Interviewer: The target is S-adenosylmethionine decarboxylase from the Patescibacteria group, possibly a single domain of it.

Target sequence: MEEKSALREVFHNSVLDTLTQSDAGLRQEYKEKQAWGLLASIDLHQCNREAITSPEKIRQFVYELCERIDMTRHGECLIERFGSGDLEGYSMFQFIETSCISAHFDEKVSNAAYIDIFSCKYFDPYQASEFAKEFFGAEDYTMTHVLRK

Starting minibinder: MSLAEYERKRARIFRHYKRAQRDIRAEFKRTGGSAAGERAELRALHADYMQALRTLLQMYEEDLRAAQ

Modelled complex:
């Protein structure tokens, strides 16, 4: 057995994750299990600070995200800044006709964004994650998804 | 897998590769490791990366044949 360095092992695991996750496979599982919906939880790392501290850019992200994943917004995009100390930052909530999108932005500790997309209509969580990363200039992201039954 | 999905995965593997390169270089700098050792580790990483790309391409090509 070949022994890998710790850093090459991290790369190997990231590749396995990438190769085994697939929109086609997830879409098929969604249908076979008769899922009611899908939740995607996206953590962006090392975002552009200007983007995650701009309500205008956050709102634009939501509008563009919805176009890309074919979701219809319902009502206004709510963006508020609250919290204290290291927890202070912008939060966002957008009703969509198939449920909601929410997020919290942390420019005080890590320039991170925590984005949840919850929908009773299937969407491509990998496409959503890549768009979010690009839009906020993140270095990378992690994403988990849950089929709702 | 669609062409768009293949391209997204290829890009993601590339980003993981670039991050791993950076981390290896930083580790050798931090520990005072030899230049020869660093080159060997980076060469091994590059081989891992090329294998990942071949595997992804094989998966995509198999899907195209199955769709015919």
């Amino acid at each position: 057995m070949e022994e890998k360095s710790a850093l090459r092992e991290v790369f190997h695991n990231s590749v396995l994750d990438t190769l085994t996750q697939s929109d086609a496979g997830l879409r098929q599982e969604y249908k076979e299990k008769q899922a009611w919906g899908l939740l995607a939880s996206i953590d962006l790392h090392q975002c552009n600070r200007e983007a995650i501290t701009s309500p205008e850019k956050i709102r634009q992200f939501v509008y563009e995200l919805c176009e890309r994943i074919d979701m219809t917004r319902h009502g206004e995009c709510l963006i508020e800044r609250f919290g204290s100390g290291d927890l202070e930052g912008y939060s966002m909530f957008q009703f969509i006709e198939t449920s909601c999108i929410s997020a919290h932005f942390d420019e005080k500790v890590s320039n991170a964004a925590y984005i949840d997309i919850f929908s009773c209509k299937y969407f491509d969580p990998y496409q959503a994650s890549e768009f979010a990363k690009e839009f906020f200039g993140a270095e990378d992201y992690t994403m988990t998804h849950v089929l709702r039954k | 897998m669609s062409l768009a999905e293949y391209e997204r995965k290829r890009a993601r593997i590339f980003r993981h590769y670039k991050r791993a390169q950076r981390d290896i270089r930083a580790e050798f700098k931090r520990t005072g490791g030899s230049a020869a050792g660093e080159r060997a580790e980076l060469r091994a990483l590059h081989a891992d990366y090329m294998q990942a790309l071949r595997t992804l391409l094989q998966m995509y090509e198999e899907d195209l044949r199955a769709a015919q």

Designer: All structures and binding effects here come from computation rather than measurement.

Interviewer: In the binder's first helix, His16 lies against the target's Phe11 and Ser14. What does His16→Leu do?

Designer: It ranks higher and becomes the working design. Leucine keeps both contacts and adds the target's Val15, so a nonpolar side chain probably suits this patch. Elsewhere, binder Arg8 gains a salt bridge to target Asp23, while binder Arg19 loses one to target Asp140.

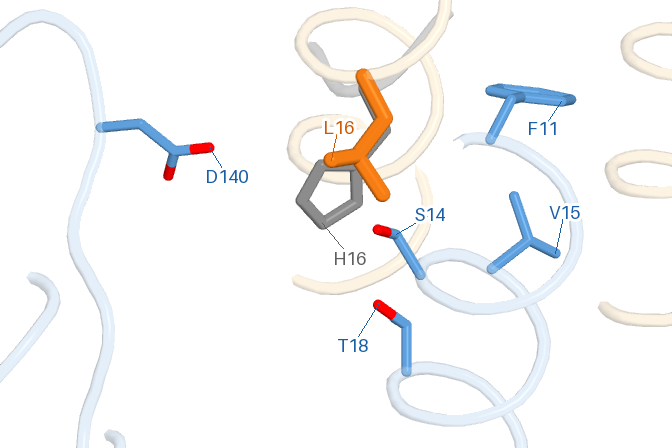
His16→Leu (old side chain gray, new orange), with target residues including Phe11, Ser14 and Val15 in blue. The close-ups each come from a single predicted structure, whose polar contacts are dashed; the description keeps to bonds found in a majority of the models.

Interviewer: In the second helix, Leu45 touches the target's Arg8 and Phe11. What about Leu45→Gly?

Designer: The ranking hardly moves. Glycine only grazes target Arg8, but several other binder residues still cover Phe11, perhaps making this leucine dispensable.

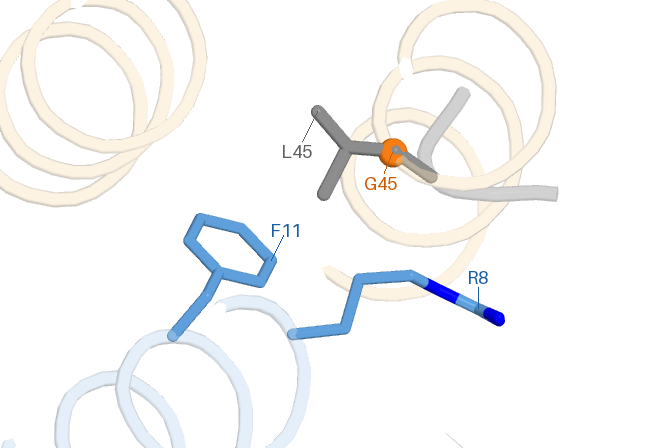
Leu45→Gly beside target Arg8 and Phe11.

Interviewer: And Asp48→His? That aspartate forms a salt bridge with target Arg8 and touches Phe11.

Designer: It ranks about the same. Histidine keeps the Phe11 contact without the bridge. New contacts from binder Glu27 and Thr31 to target Lys4 may compensate.

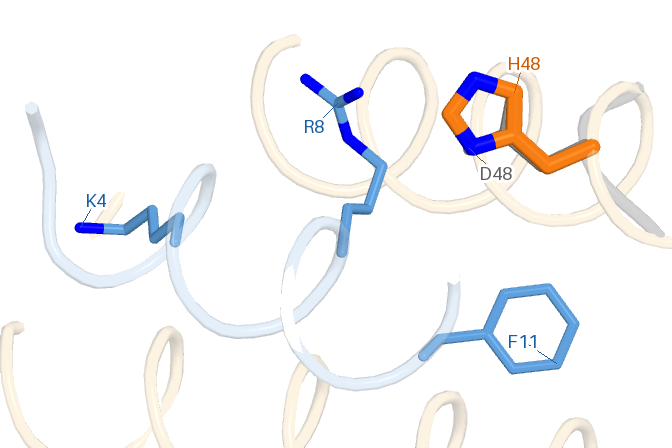
Asp48→His with target Lys4, Arg8 and Phe11.

Interviewer: Binder Ala44 also rests against target Arg8. How does Ala44→Tyr fare?

Designer: The modelled interaction is essentially unchanged. Tyrosine meets the same arginine, and its ring seems to add little.

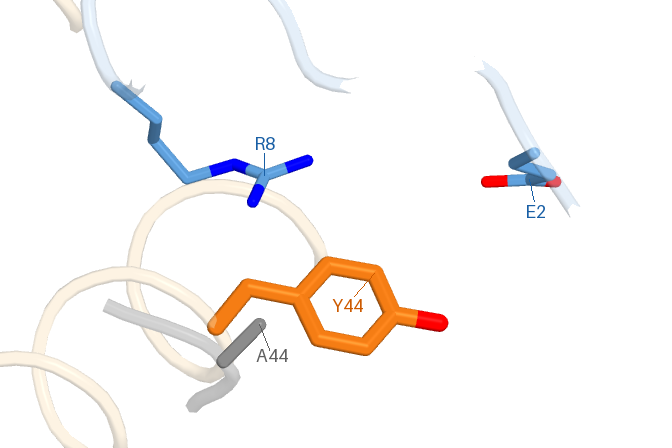
Ala44→Tyr near target Glu2 and Arg8.

Interviewer: Binder Glu41 contacts that arginine too. What happens with Glu41→Gln?

Designer: It ranks level with the working design. Glutamine only brushes the target's Glu3, Ser5 and Arg8, suggesting that the negative charge matters little.

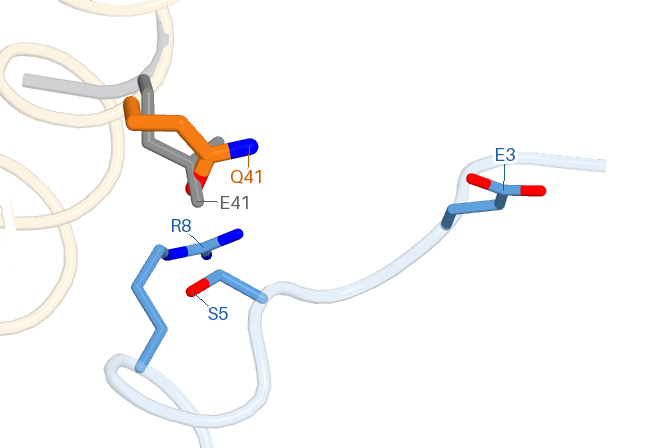
Glu41→Gln with target Glu3, Ser5 and Arg8.

Interviewer: And Glu41→Tyr, putting a ring where the glutamate meets target Arg8?

Designer: There is no real change in rank. Tyrosine reaches the target's Lys4 and Arg8, while binder Ala44 loses its Arg8 contact, possibly an even trade.

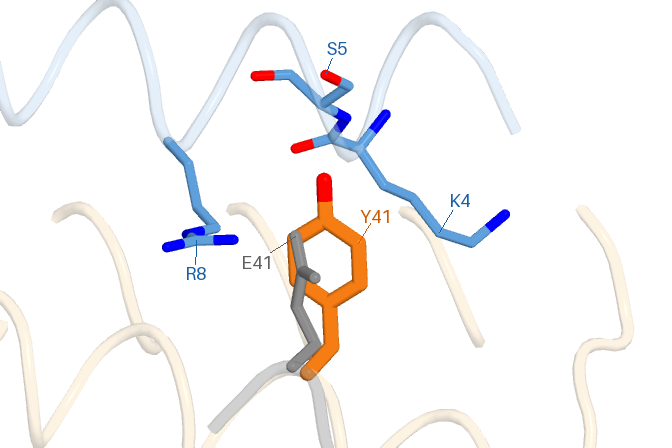
Glu41→Tyr with target Lys4, Ser5 and Arg8.

Interviewer: In the first helix, Ile24 leans on target Leu7. What does Ile24→Ser do?

Designer: The modelled interaction holds steady, although serine scarcely reaches Leu7. Binder Asp23 and Glu27 still touch that leucine, which may be enough.

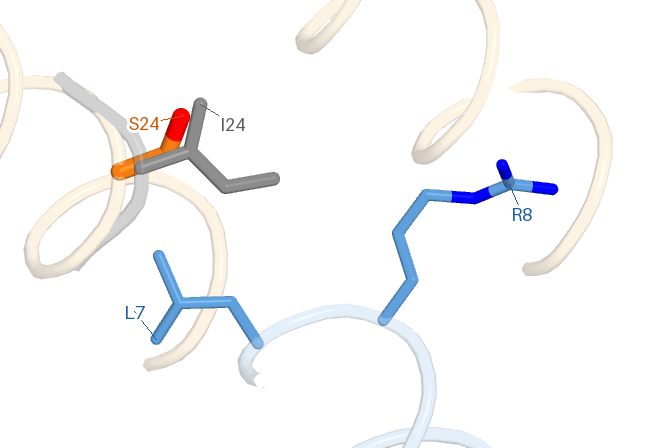
Ile24→Ser near target Leu7 and Arg8.

Interviewer: Binder Tyr49 sits against target Phe11. What about Tyr49→Phe?

Designer: The two rank alike. The ring contact survives, so the hydroxyl appears unnecessary. A new hydrogen bond from binder Arg12 to target Thr18 brings no evident benefit.

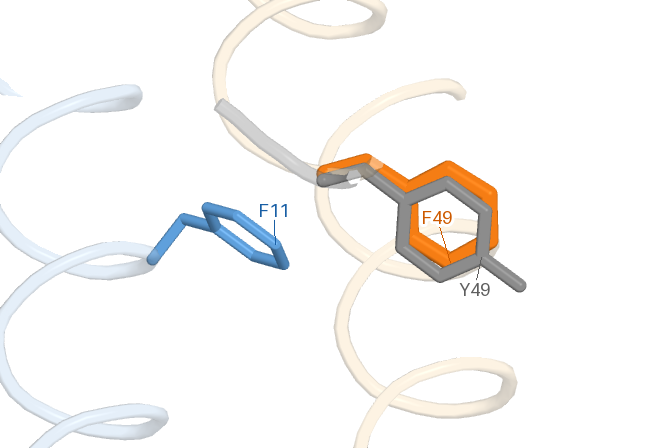
Tyr49→Phe beside target Phe11.

Interviewer: How does Ala44→Ser affect the alanine's contact with target Arg8?

Designer: The rank stays about where it was, and serine keeps the contact. With alanine, tyrosine and serine all comparable, this position looks permissive.

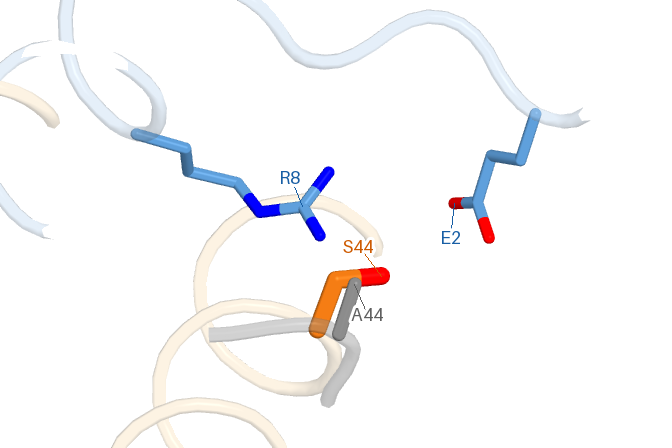
Ala44→Ser near target Glu2 and Arg8.

Interviewer: Glu41→Asp shortens the acid that touches target Arg8. What follows?

Designer: Neither a stronger nor a weaker modelled interaction. Aspartate makes only glancing contact with the arginine, so position 41 probably contributes little.

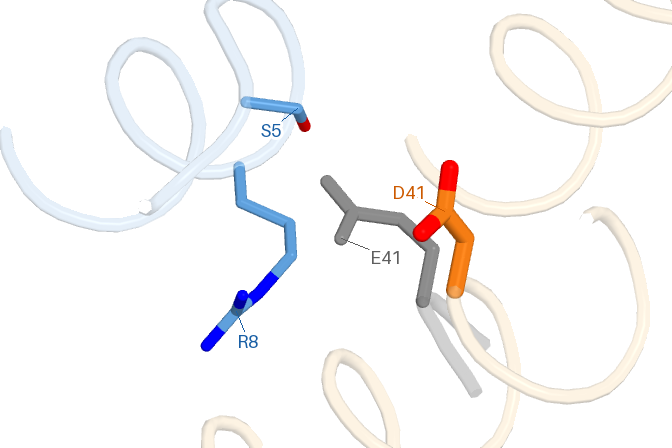
Glu41→Asp near target Ser5 and Arg8.

Interviewer: Binder Glu5 hydrogen-bonds to the backbone of target Asp23, close to its negative side chain. What about Glu5→Asp?

Designer: It ranks much the same. Aspartate has no lasting target contact, and binder Arg8 loses target Asp23 and Tyr126. Relief from repulsion, plus a new hydrogen bond from binder Lys9 to the target's Leu19 backbone, may offset that. The working design still carries only His16→Leu.

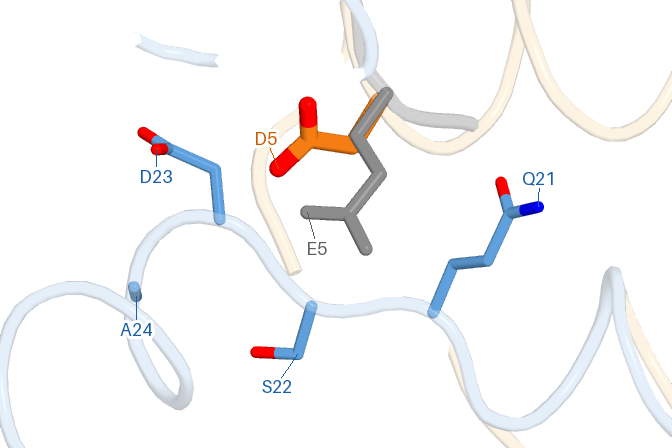
Glu5→Asp beside target Gln21, Ser22 and Asp23.

Interviewer: In the first helix, Arg12 forms a salt bridge with target Asp140 and a hydrogen bond to the Tyr141 backbone. What does Arg12→Lys do?

Designer: The modelled interaction gets much stronger, and this becomes the working design. Lysine keeps both bonds and also nestles against the target's Thr18 and Asp140. Its slimmer charged tip may fit between the target's helix and strand better than arginine's broad one.

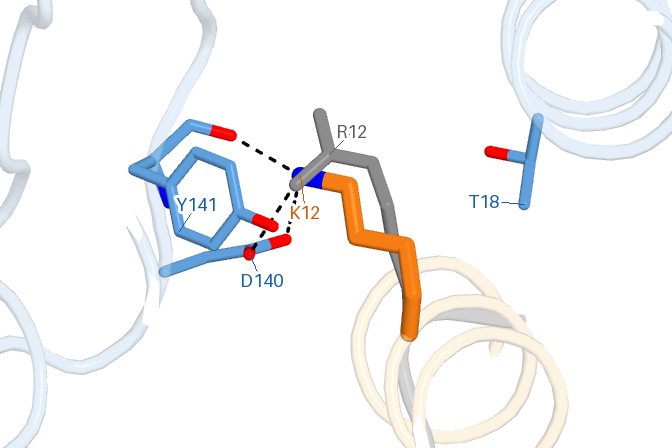
Arg12→Lys with target Thr18, Asp140 and Tyr141.

Interviewer: What if Lys12→Gln replaces that lysine, with its links to target Thr18, Asp140 and Tyr141?

Designer: The variant ranks far lower. Glutamine touches Thr18 and hydrogen-bonds to Tyr141, but cannot form the salt bridge. Binder Arg19 pairs with Asp140 instead, and binder Arg8 loses target Asp23. Position 12 seems to need both positive charge and lysine's shape.

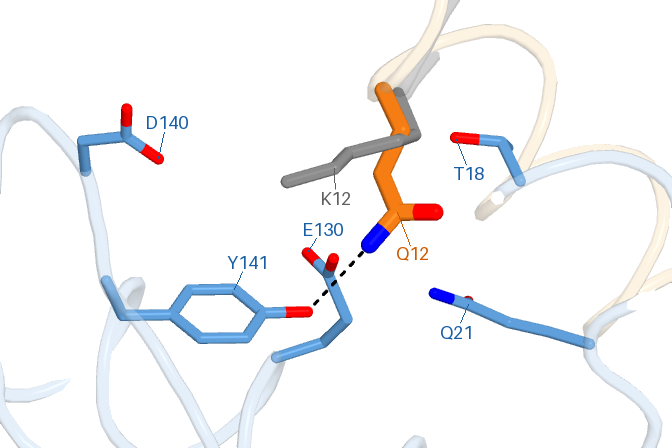
Lys12→Gln with target Thr18, Asp140 and Tyr141.

Interviewer: The binder's own Arg8 pairs with target Asp23 and lies against Tyr126 and Glu130. How does Arg8→Thr fare?

Designer: The modelled interaction gets weaker. Threonine retains only Glu130, and binder Glu5 also leaves target Asp23. A short, neutral side chain presumably cannot span this site.

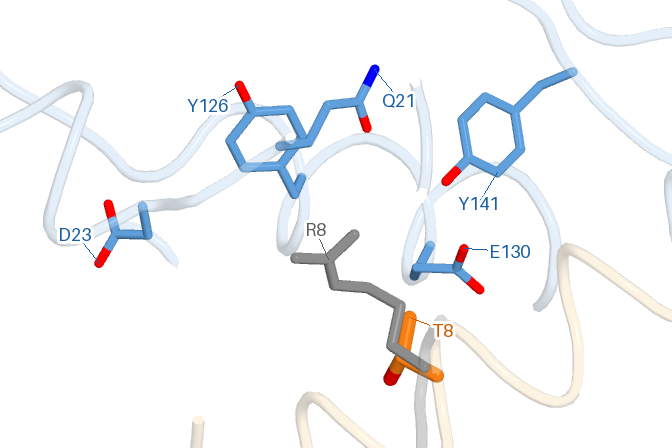
Arg8→Thr with target Asp23, Tyr126 and Glu130.

Interviewer: Binder Leu16 covers the target's Phe11, Ser14 and Val15. What happens with Leu16→Trp?

Designer: It ranks lower. Tryptophan keeps Phe11 and Ser14 and hydrogen-bonds to target Thr18, but loses Val15. Like histidine, it may be the wrong shape to fill the patch.

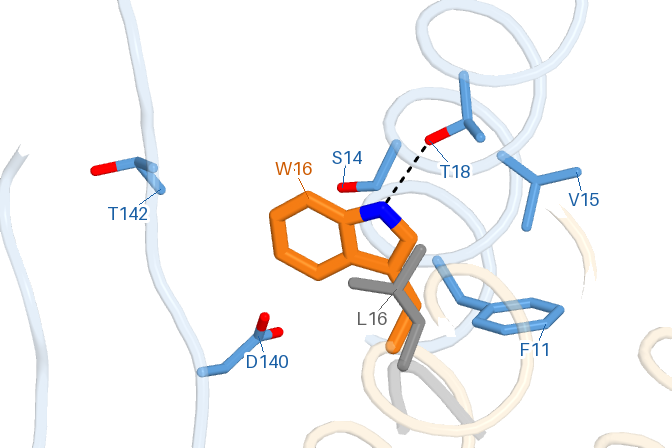
Leu16→Trp with target Phe11, Ser14, Val15 and Thr18.

Interviewer: And Arg8→Lys, where the binder's arginine meets target Asp23, Tyr126 and Glu130?

Designer: The modelled interaction becomes much weaker. Lysine holds no consistent contact with the target, so charge alone is apparently insufficient. Arginine's reach and flat tip probably matter here.

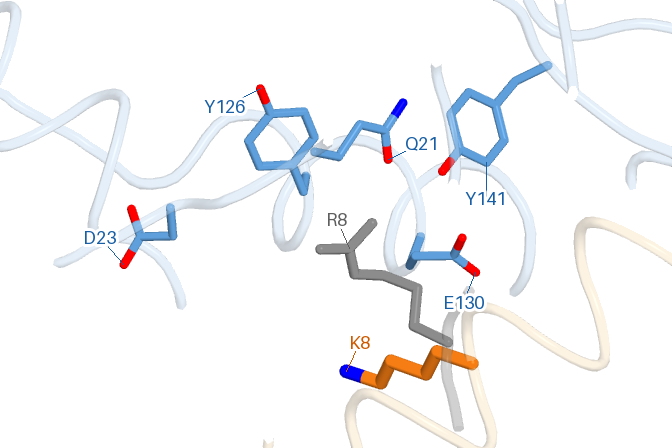
Arg8→Lys with target Asp23, Tyr126 and Glu130.

Interviewer: What does Leu16→Asp do at the leucine's patch on target Phe11, Ser14 and Val15?

Designer: It ranks far lower. Aspartate touches Phe11 and hydrogen-bonds to Ser14, but loses Val15 and sits near the target's negative Asp140. Binder Lys12 also loses its Thr18 and Asp140 contacts. The charge probably both spoils the nonpolar patch and disrupts the neighboring salt bridge.

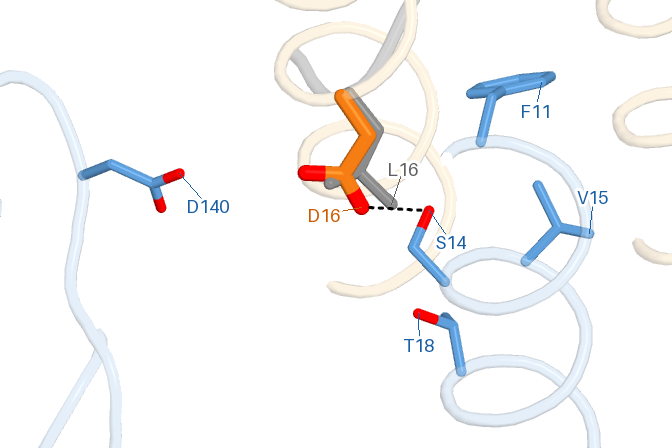
Leu16→Asp with target Phe11, Ser14, Val15 and Asp140.

Interviewer: Which design is best overall?

Designer: The one with His16→Leu + Arg12→Lys. It ranks far higher than the start, and its interface is predicted with confidence.

Final sequence: MSLAEYERKRAKIFRLYKRAQRDIRAEFKRTGGSAAGERAELRALHADYMQALRTLLQMYEEDLRAAQ

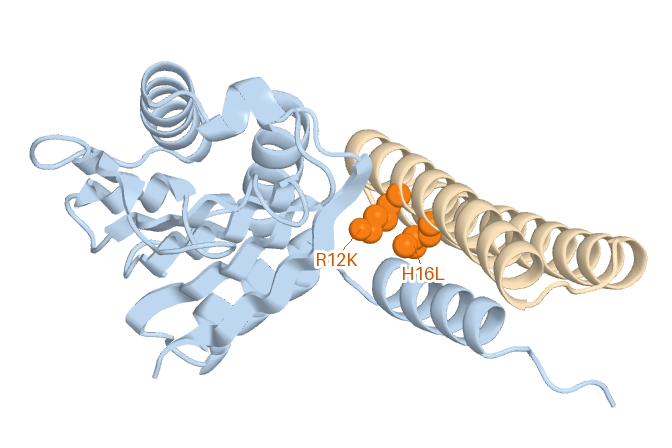
The final complex, with the target pale blue, the binder pale orange and the mutated side chains as orange spheres.

Interviewer: What does this target want from a binder?

Designer: The predictions favor three side chains along one face of the binder's first helix. Position 8 prefers arginine, reaching the target's Asp23, Tyr126 and Glu130. Position 12 prefers lysine, lying against target Thr18 and bonding to Asp140 and the Tyr141 backbone. Position 16 prefers a medium-sized nonpolar residue, leucine among those tried, over the target's Phe11, Ser14 and Val15.

Binder positions 5, 24, 41, 44, 45, 48 and 49 tolerate the single mutations tried, without gaining from them. The predictions argue against treating arginine and lysine as interchangeable, removing the positive charge at 8 or 12, or placing a bulky ring or an acid at 16.